Substitutions in a minibinder against bacterioferritin

The target is bacterioferritin from Bacteroidota.

Target sequence: MKGYEDLINVLNSILADELNAINQYLVHSEMCENWGYAQLYLAIHGQAMDEMHHSDWLMERNNFIERAPKVSKLIPVTTLKSIAEIIAEDIDVNINAVNSYNNTIKLANEIYDQVTDELLAIIAKTDEDYEAWNQIQSSQLKQINKENYMMNQALN

Starting binder sequence: DMTTLEYLRAELNILKIYGQIREIVRKEAKKYGISKSELKSLEGTITLGATEEEVEAAKKKLEKKYPKLDIDLKLDKDGNVEYSIEKKK

Backbone model:
Amino acid sequence: MKGYEDLINVLNSILADELNAINQYLVHSEMCENWGYAQLYLAIHGQAMDEMHHSDWLMERNNFIERAPKVSKLIPVTTLKSIAEIIAEDIDVNINAVNSYNNTIKLANEIYDQVTDELLAIIAKTDEDYEAWNQIQSSQLKQINKENYMMNQALN
Amino acid sequence: DMTTLEYLRAELNILKIYGQIREIVRKEAKKYGISKSELKSLEGTITLGATEEEVEAAKKKLEKKYPKLDIDLKLDKDGNVEYSIEKKK
């Protein structure tokens, strides 16, 4: 069925995007840890762990994909960047993920795949919450003296 | 020849091992107020359905991050990852 094959292909693309997001969050959390920003580390590392759970759920759902082309390696994450750039990149990941989940929900609905619909809705809500958190960080960096913001992020 | 799902599962397992070991090392260093490179010994298990190839790939990433630690990773029969972490001699 064309609709079913389209859904499978998109789920594979989403799963690849999840792995790239996990790797990005692990790198960004390591950068924050190395800078001594314990609160940023904890938040971003937690996002990586949650995305690992989401990837497990998607893989269990996506059990039928046996003929898809081999996926390329993870996208490299650069480390020469600021906290503001980390937050902006993570916001972009959140926005793109929510858009991808919402579009994929439409495909699942077209073929009456209610289980996939409900799974993607749960995951999309989590990414919306991550975006909200990251937008708060971005706003605080612009409104608060940067040194005071960073000192608060270094508190254990 | 790996299927797409097999490749994605392998990458996820590598990232899980890497992320969880990093968290364990950080928590133990913080608990005792010592640098990560001065850990005496840590042992435990990560519940995961991993392969030997995935464990080896994760070990290489961890050795790059922690050049002063000896990180020994083993699979049990269920695919769980047993770890032993100590300072290099």
């Amino acid at each position: 069925m064309k609709g079913y094959e389209d859904l499978i292909n998109v789920l594979n693309s989403i799963l690849a995007d999840e792995l790239n997001a996990i790797n990005q969050y692990l790198v960004h959390s390591e950068m924050c840890e190395n800078w001594g920003y314990a609160q940023l580390y904890l938040a971003i590392h937690g996002q990586a762990m949650d995305e690992m759970h989401h990837s497990d759920w998607l893989m269990e759902r996506n059990n039928f994909i046996e003929r898809a082309p081999k996926v390329s390696k993870l996208i490299p994450v650069t480390t020469l960047k600021s906290i503001a750039e980390i937050i902006a990149e993570d916001i972009d990941v959140n926005i793109n993920a929510v858009n991808s989940y919402n579009n994929t929900i439409k495909l699942a609905n077209e073929i009456y795949d209610q289980v996939t619909d409900e799974l993607l809705a749960i995951i999309a809500k989590t990414d919306e919450d991550y975006e909200a958190w990251n937008q708060i960080q971005s706003s605080q960096l612009k409104q608060i003296n940067k040194e005071n913001y960073m000192m608060n992020q270094a508190l254990n | 020849d790996m299927t797409t799902l097999e490749y994605l599962r392998a990458e996820l397992n590598i990232l899980k091992i890497y992320g969880q070991i990093r968290e364990i090392v950080r928590k133990e260093a913080k608990k005792y107020g010592i640098s990560k490179s001065e850990l005496k010994s840590l042992e435990g298990t990560i519940t995961l359905g991993a392969t030997e190839e995935e464990v080896e790939a994760a070990k290489k990433k961890l050795e790059k991050k922690y050049p002063k630690l000896d990180i020994d990773l083993k699979l049990d029969k269920d695919g769980n990852v047993e770890y032993s972490i100590e300072k290099k001699k």

Nothing here is measured in a laboratory: every structure is predicted, and every outcome is judged from a computed score for the interface.

Candidate 1. Leu8→Met, in the binder's first helix, is computed to be favorable relative to the starting design. Both side chains rest against target Leu15, Ala16 and Leu19, so the contacts alone do not explain the gain, though flexible methionine may fit this nonpolar patch more comfortably. Elsewhere, binder Lys65 gains a salt bridge to target Glu33, and binder Thr4 leaves target Val71. This design becomes the running best.

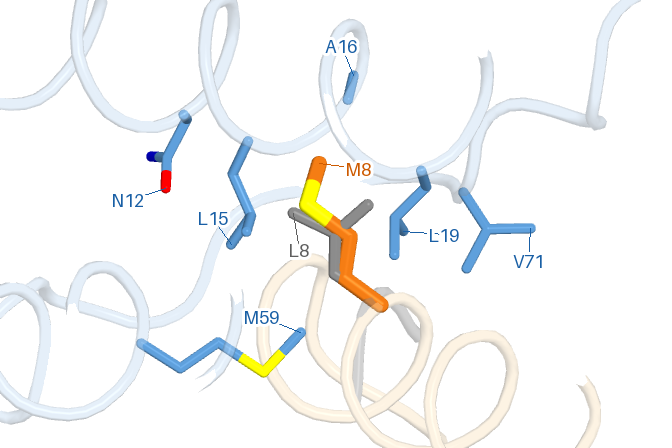
Binder Leu8→Met beside target Leu15, Ala16 and Leu19, with the old side chain gray, the new one orange and target residues blue. Throughout, dashed lines are the polar contacts of just the one model drawn; the description keeps to bonds found in a majority of the models.

Candidate 2. Met8→Leu with Leu12→Ser, both in the first helix, is far inferior to the running best by the score. Binder Leu12 lies against target Leu19, Met52, Ser55 and Met59. With serine there, the pose shifts and the residue instead meets target Leu26 and hydrogen-bonds to His45. The loss of a hydrophobic anchor is a likely cause, although the earlier gain at position 8 is undone at the same time. Neither substitution is kept.

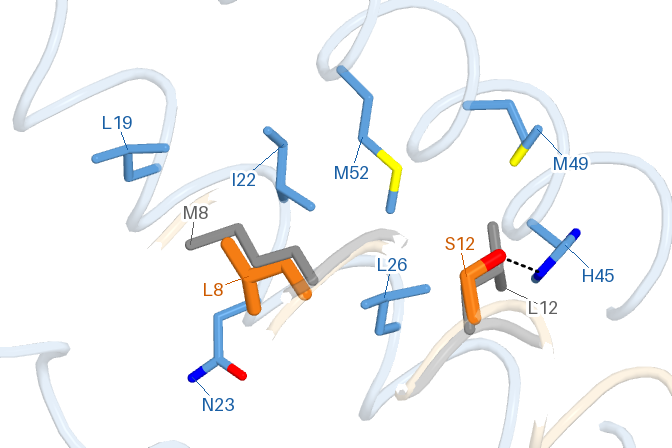
Binder Met8→Leu and Leu12→Ser near target Leu19, Leu26 and His45, with the old binder laid onto the new pose.

Candidate 3. Arg9→Ile, alone in the first helix, is computed to be strongly unfavorable. Isoleucine touches target Met59 as arginine does, but binder Leu5 loses its contact with that methionine. This small difference hardly accounts for so large a drop; perhaps the site favors arginine's reach or charge. Arg9 stays.

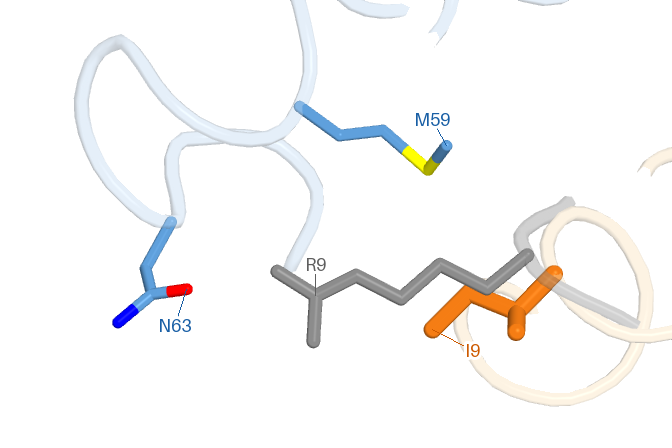
Binder Arg9→Ile with target Met59 and Asn63.

Candidate 4. Leu15→Val and Arg22→Thr, further along the same helix, give a far inferior score. Valine keeps target Ile22 and Leu26 but exchanges Asn23 for Met52. Threonine only grazes the target, giving up arginine's salt bridge to Glu30 and its hydrogen bonds to Ser29, His45 and the Leu26 backbone. Binder Lys65 also parts from target Glu30. Both new residues are β-branched, which may suit a helix poorly, but their effects cannot be separated. The pair is dropped.

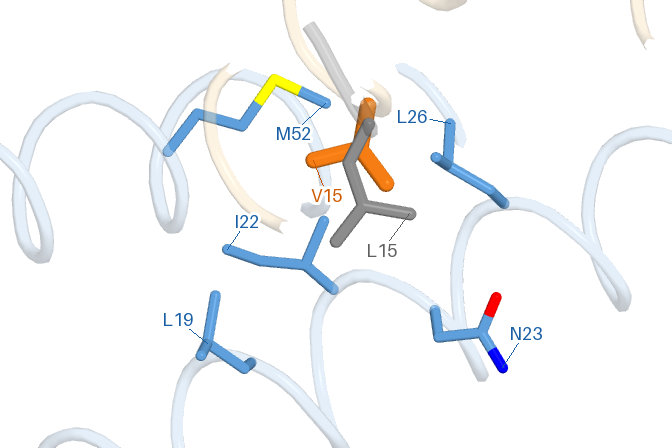
Binder Leu15→Val among target Ile22, Asn23, Leu26 and Met52.

Candidate 5. Thr4→Ser in the first helix and Lys65→Leu in the second are together computed to be favorable. Serine retains the hydrogen bond to the backbone of target Pro69, adds one to that of Ala68 and touches Lys70. Leucine still leans on target Glu30, without lysine's salt bridges to Glu30 and Glu33. Those bridges therefore appear dispensable, though either substitution could supply the gain. Both enter the running best.

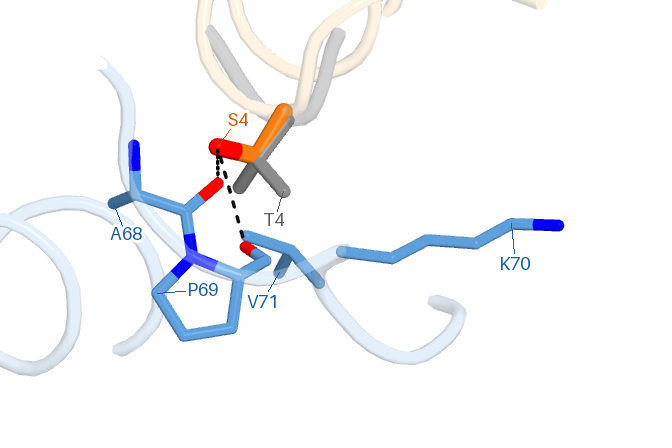
Binder Thr4→Ser beside target Ala68, Pro69, Lys70 and Val71.

Candidate 6. Arg9→Leu with Leu12→Arg is markedly inferior by the score. Leucine at binder position 9 scarcely reaches target Met59. The new Arg12 forms a salt bridge to target Asp56 but lacks leucine's contacts with Leu19 and Ser55. A charge pair may be poor compensation for nonpolar packing, although removing binder Arg9 could be costly by itself, as in candidate 3. The running best is unchanged.

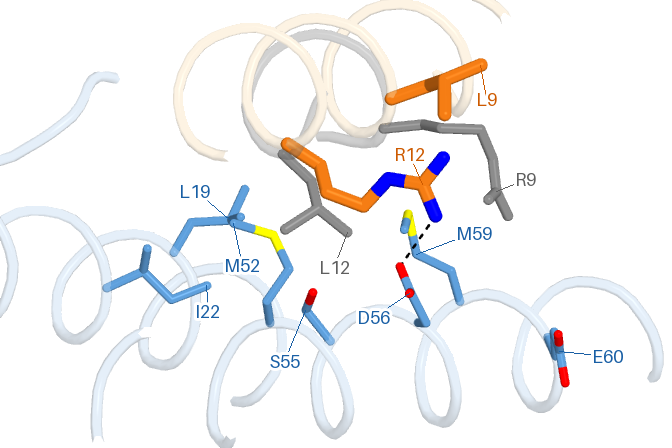
Binder Arg9→Leu and Leu12→Arg near target Leu19, Met52, Asp56 and Met59.

Candidate 7. The pair Met8→Ala and Leu12→Glu is computed to be highly unfavorable. Alanine loses target Leu15, Ala16 and Leu19, retaining only Val71. Glutamate hydrogen-bonds to target Ser55, but it loses Met52 and brings a negative charge close to Asp56. Thinner packing and charge repulsion probably both contribute, and neither substitution is carried forward.

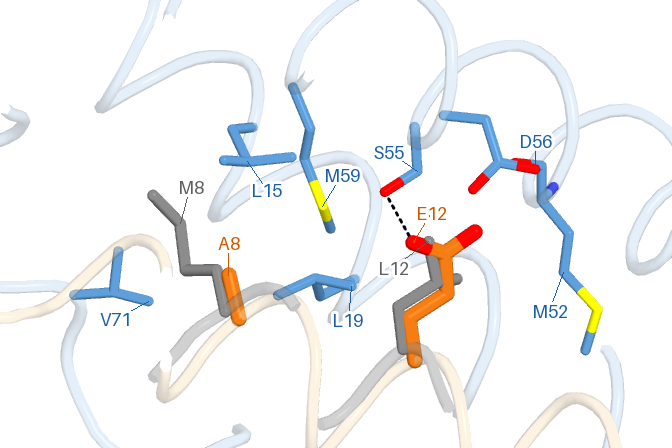
Binder Met8→Ala and Leu12→Glu with target Leu15, Leu19, Ser55, Asp56 and Val71.

Candidate 8. Lys30→Arg, late in the first helix, leaves the score essentially unchanged. Lysine brushes Asn156, the target's last residue, whereas arginine hydrogen-bonds to it. A bond to a chain end, which is probably mobile and exposed, may be worth little. The running best keeps Lys30.

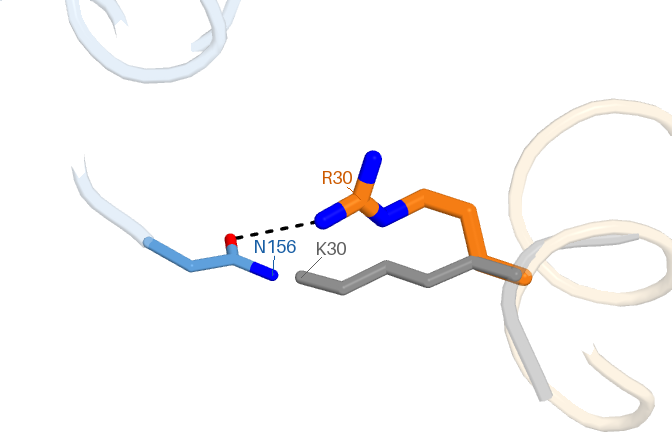
Binder Lys30→Arg next to target Asn156.

Candidate 9. Arg22→Ser in the first helix, combined with Lys61→Arg in the second, is superior by the score. Serine makes only glancing contact, surrendering arginine's salt bridge to target Glu30 and its hydrogen bonds to Ser29 and the Leu26 backbone. Binder Arg61 hydrogen-bonds to target Asn23, which lysine hardly reaches. The gain may come from that bond, from reduced bulk at position 22, or from both. The two substitutions join the running best.

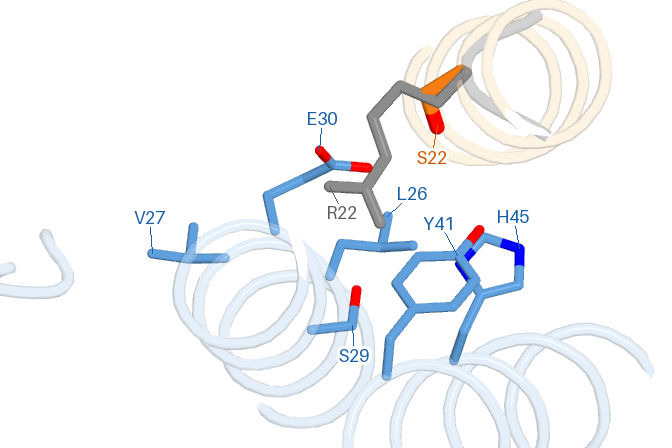
Binder Arg22→Ser near target Leu26, Ser29, Glu30 and His45.

Candidate 10. Met8→Phe and Glu11→Thr, in the first helix, are computed to be about neutral. Phenylalanine holds target Leu15 and Leu19 but not Ala16, while threonine keeps target Leu74 and adds Leu19. Binder Tyr7 gains a hydrogen bond to the backbone of target Leu74 as binder Leu15 loses touch with that residue. These exchanges may simply cancel, and the pair is not adopted.

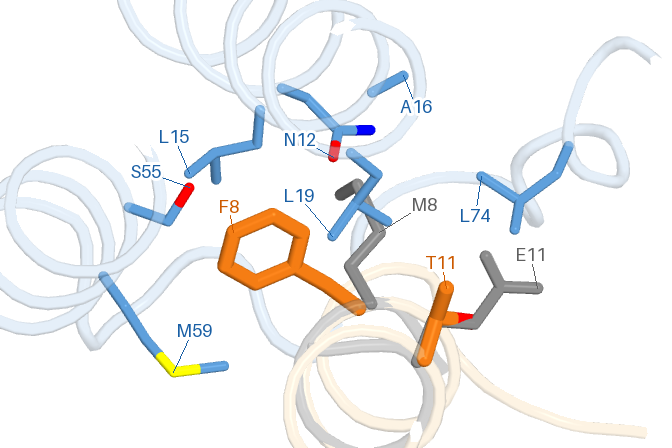
Binder Met8→Phe and Glu11→Thr beside target Leu15, Ala16, Leu19 and Leu74.

Candidate 11. With Leu12→Glu and Leu65→Trp, the design is inferior by the score. Glutamate again loses target Met52 and sits near the like charge of Asp56. Tryptophan spreads over target Val27, Glu30, Met31 and Thr79, where leucine meets only Glu30. The broader contact may offset some of the cost at binder position 12, but tryptophan is not tested alone. Both leucines remain.

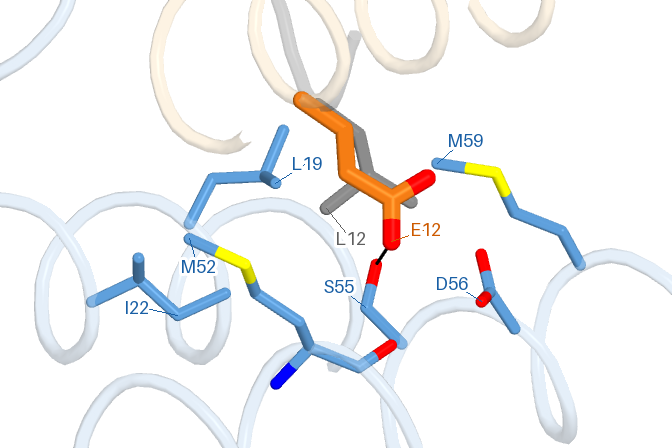
Binder Leu12→Glu among target Leu19, Met52, Ser55, Asp56 and Met59.

Candidate 12. Glu23→Asp in the first helix and Tyr66→Arg in a loop are computed to be very unfavorable. Aspartate preserves the contact with target His45. Arginine makes a salt bridge to target Glu30, which tyrosine only skims, while binder Leu65 loses its packing against that glutamate. The contacts offer no clear reason for a loss this large. The pair is discarded.

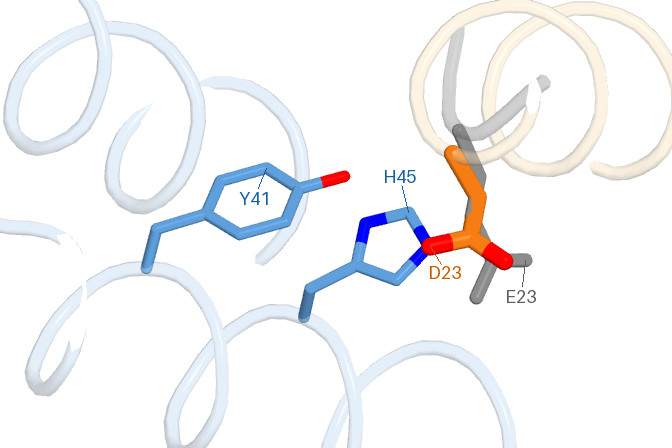
Binder Glu23→Asp with target Tyr41 and His45.

Candidate 13. Tyr7→Arg, early in the first helix, scores about level with the running best. Arginine stays against target Val71 but loses tyrosine's packing and backbone hydrogen bond at Ser72. Meanwhile, binder Arg9 gains a salt bridge to target Asp56. Either the lost loop contacts matter little or the new bridge makes up for them. Tyr7 is retained.

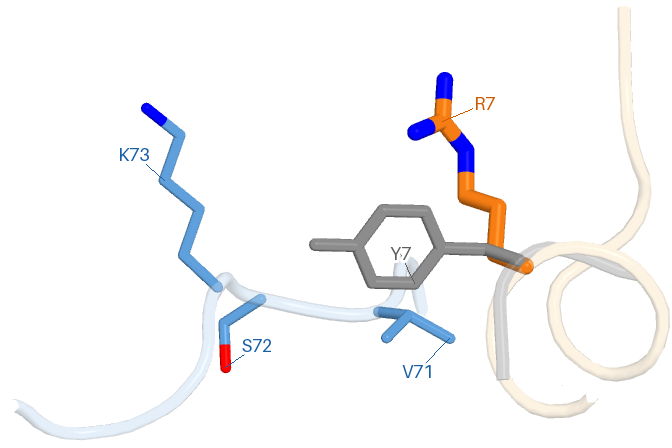
Binder Tyr7→Arg beside target Val71, Ser72 and Lys73.

Candidate 14. Tyr7→Glu plus Leu15→Phe is computed to be unfavorable. Glutamate all but loses contact with target Val71 and Ser72. Phenylalanine keeps all of leucine's target partners, Leu19, Ile22, Asn23, Leu26 and Leu74, and adds Met52. The cost could lie in the weakened loop contact or in an awkward fit of the ring. Neither substitution is kept.

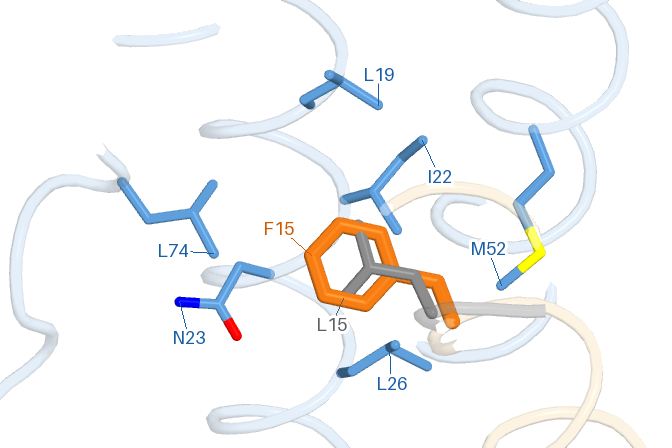
Binder Leu15→Phe among target Leu19, Ile22, Asn23, Leu26, Met52 and Leu74.

Candidate 15. Glu11→Trp together with Leu12→Trp is inferior by a wide margin in the score. Binder Trp11 touches target Leu19 as well as Leu74, and binder Trp12 trades target Met52 for Ile22. The binder settles into a different pose, with its Leu5 and Arg9 leaving target Met59 and its Leu15 leaving target Leu74. Two adjacent indole rings are probably too bulky for the original arrangement. The running best stands.

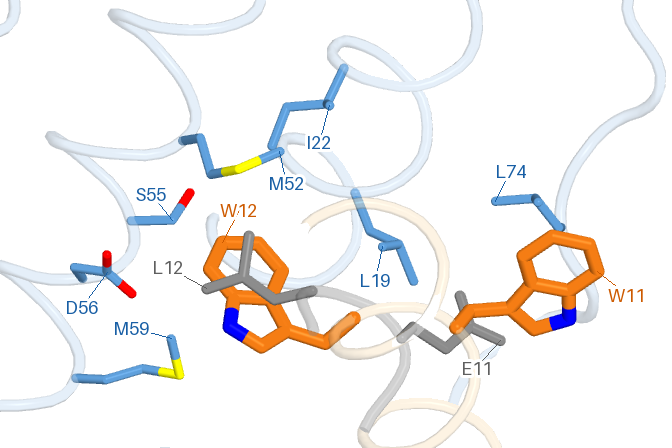
Binder Glu11→Trp and Leu12→Trp near target Leu19, Ile22, Met59 and Leu74.

Candidate 16. Met8→Trp and Leu12→Phe are computed to be unfavorable as a pair. Tryptophan loses target Ala16 but extends to Ser55, Met59, Pro69 and Val71 and hydrogen-bonds to the target's Leu15 backbone. Phenylalanine exchanges target Leu19 and Met59 for Ile22 and Asp56. Binder Leu5 and Arg9 again come off target Met59, suggesting that large rings here gain contacts at their neighbors' expense. Met8 and Leu12 stay in the binder.

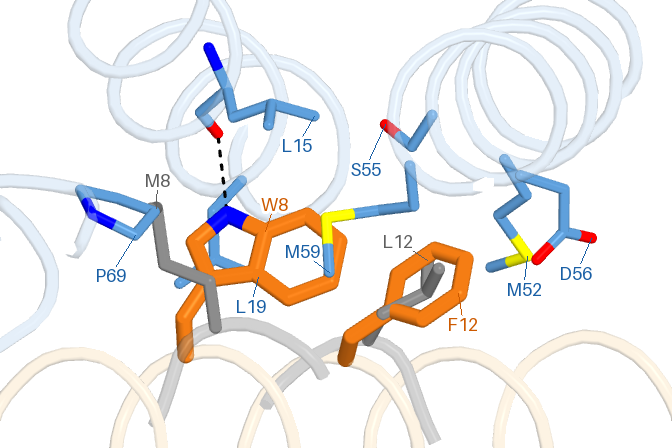
Binder Met8→Trp and Leu12→Phe with target Leu15, Leu19, Met52, Met59 and Pro69.

Candidate 17. Lys16→Leu in the first helix and Arg61→Ser in the second yield an inferior score. Leucine maintains contact with target Met52 but cannot reproduce lysine's salt bridge to Asp56. Serine has no lasting contact with the target, so the hydrogen bond to Asn23 disappears. Either polar loss could matter, even though binder Arg9 now pairs with target Asp56. Both substitutions are set aside.

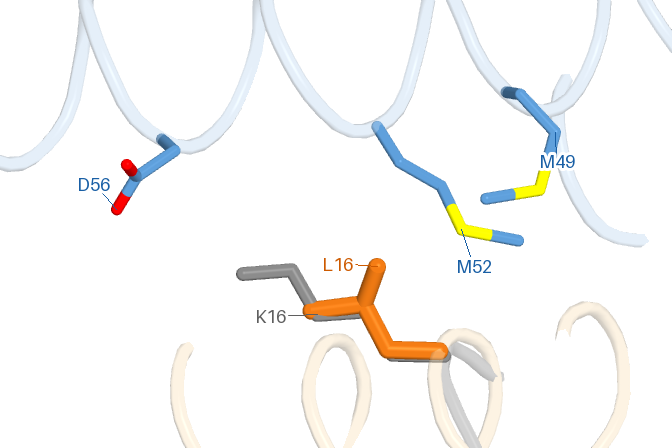
Binder Lys16→Leu beside target Met49, Met52 and Asp56.

Candidate 18. Glu11→Gln with Leu15→Phe is computed to be unfavorable. Glutamine only brushes target Leu74, against which glutamate rests. Phenylalanine again adds target Met52, and binder Leu5 loses target Met59. Since both candidates carrying Phe15 fall behind, the ring is a reasonable suspect, though neither isolates it. The pair is not carried forward.

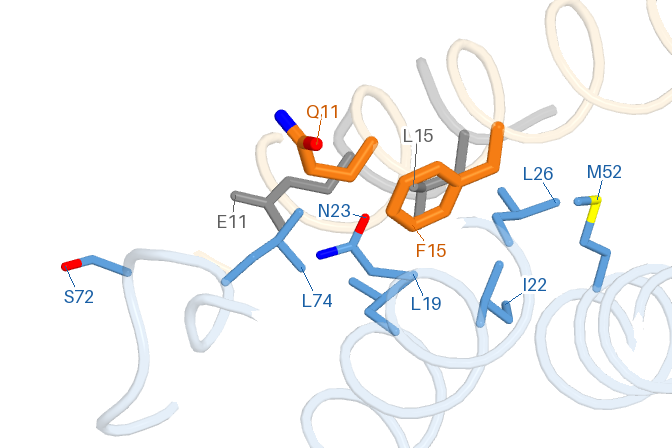
Binder Glu11→Gln and Leu15→Phe near target Leu19, Leu26, Met52 and Leu74.

The best design overall is candidate 9, which carries Thr4→Ser, Leu8→Met, Arg22→Ser, Lys61→Arg and Lys65→Leu. It is far superior to the starting design by the score, and its interface is predicted with confidence.

Final binder sequence: DMTSLEYMRAELNILKIYGQISEIVRKEAKKYGISKSELKSLEGTITLGATEEEVEAAKKRLEKLYPKLDIDLKLDKDGNVEYSIEKKK

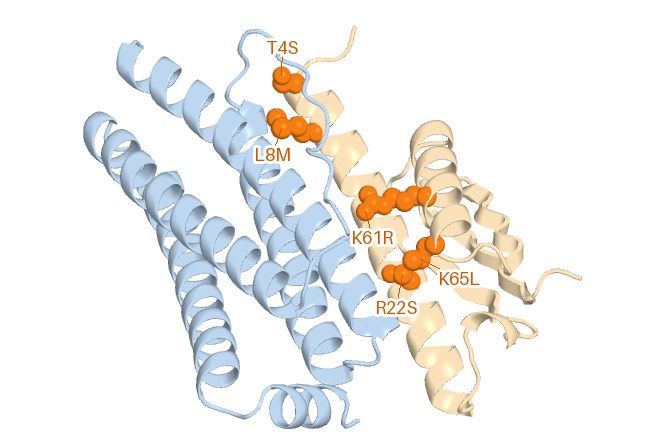
The final complex, with the target pale blue, the binder pale orange and the side chains that differ from the start as orange spheres.

Against this target, the predictions favor a helix that lays medium-sized nonpolar side chains along the surface formed by target Leu15, Leu19, Ile22, Leu26, Met52 and Met59. Binder Met8, Leu12 and Leu15 make up this core, with Leu5 alongside. Methionine at position 8 is the only gain traced to a single substitution, and phenylalanine is tolerated there in one pairing. Leucine appears best at positions 12 and 15: every candidate that replaces either is inferior, though each also carries a second substitution.

Around the core, the predictions favor long, basic side chains: binder Arg9 against target Met59, binder Lys16 paired with target Asp56, and binder Arg61 bonded to target Asn23. Binder Arg26 and Lys36 form salt bridges to target Glu33 but are never varied. Serine at binder positions 4 and 22 and leucine at 65 belong to favorable pairs, while positions 7 and 30 accept arginine with little effect.

The predictions disfavor isoleucine at binder position 9, and designs with a small polar, charged or aromatic residue at 12, including an acid close to target Asp56. They also disfavor the designs with valine or phenylalanine at binder position 15, with two new bulky rings in the core, or with Asp23 and Arg66 together. An extra salt bridge or a broader contact does not reliably improve predicted binding; the favored designs keep the nonpolar core closely fitted.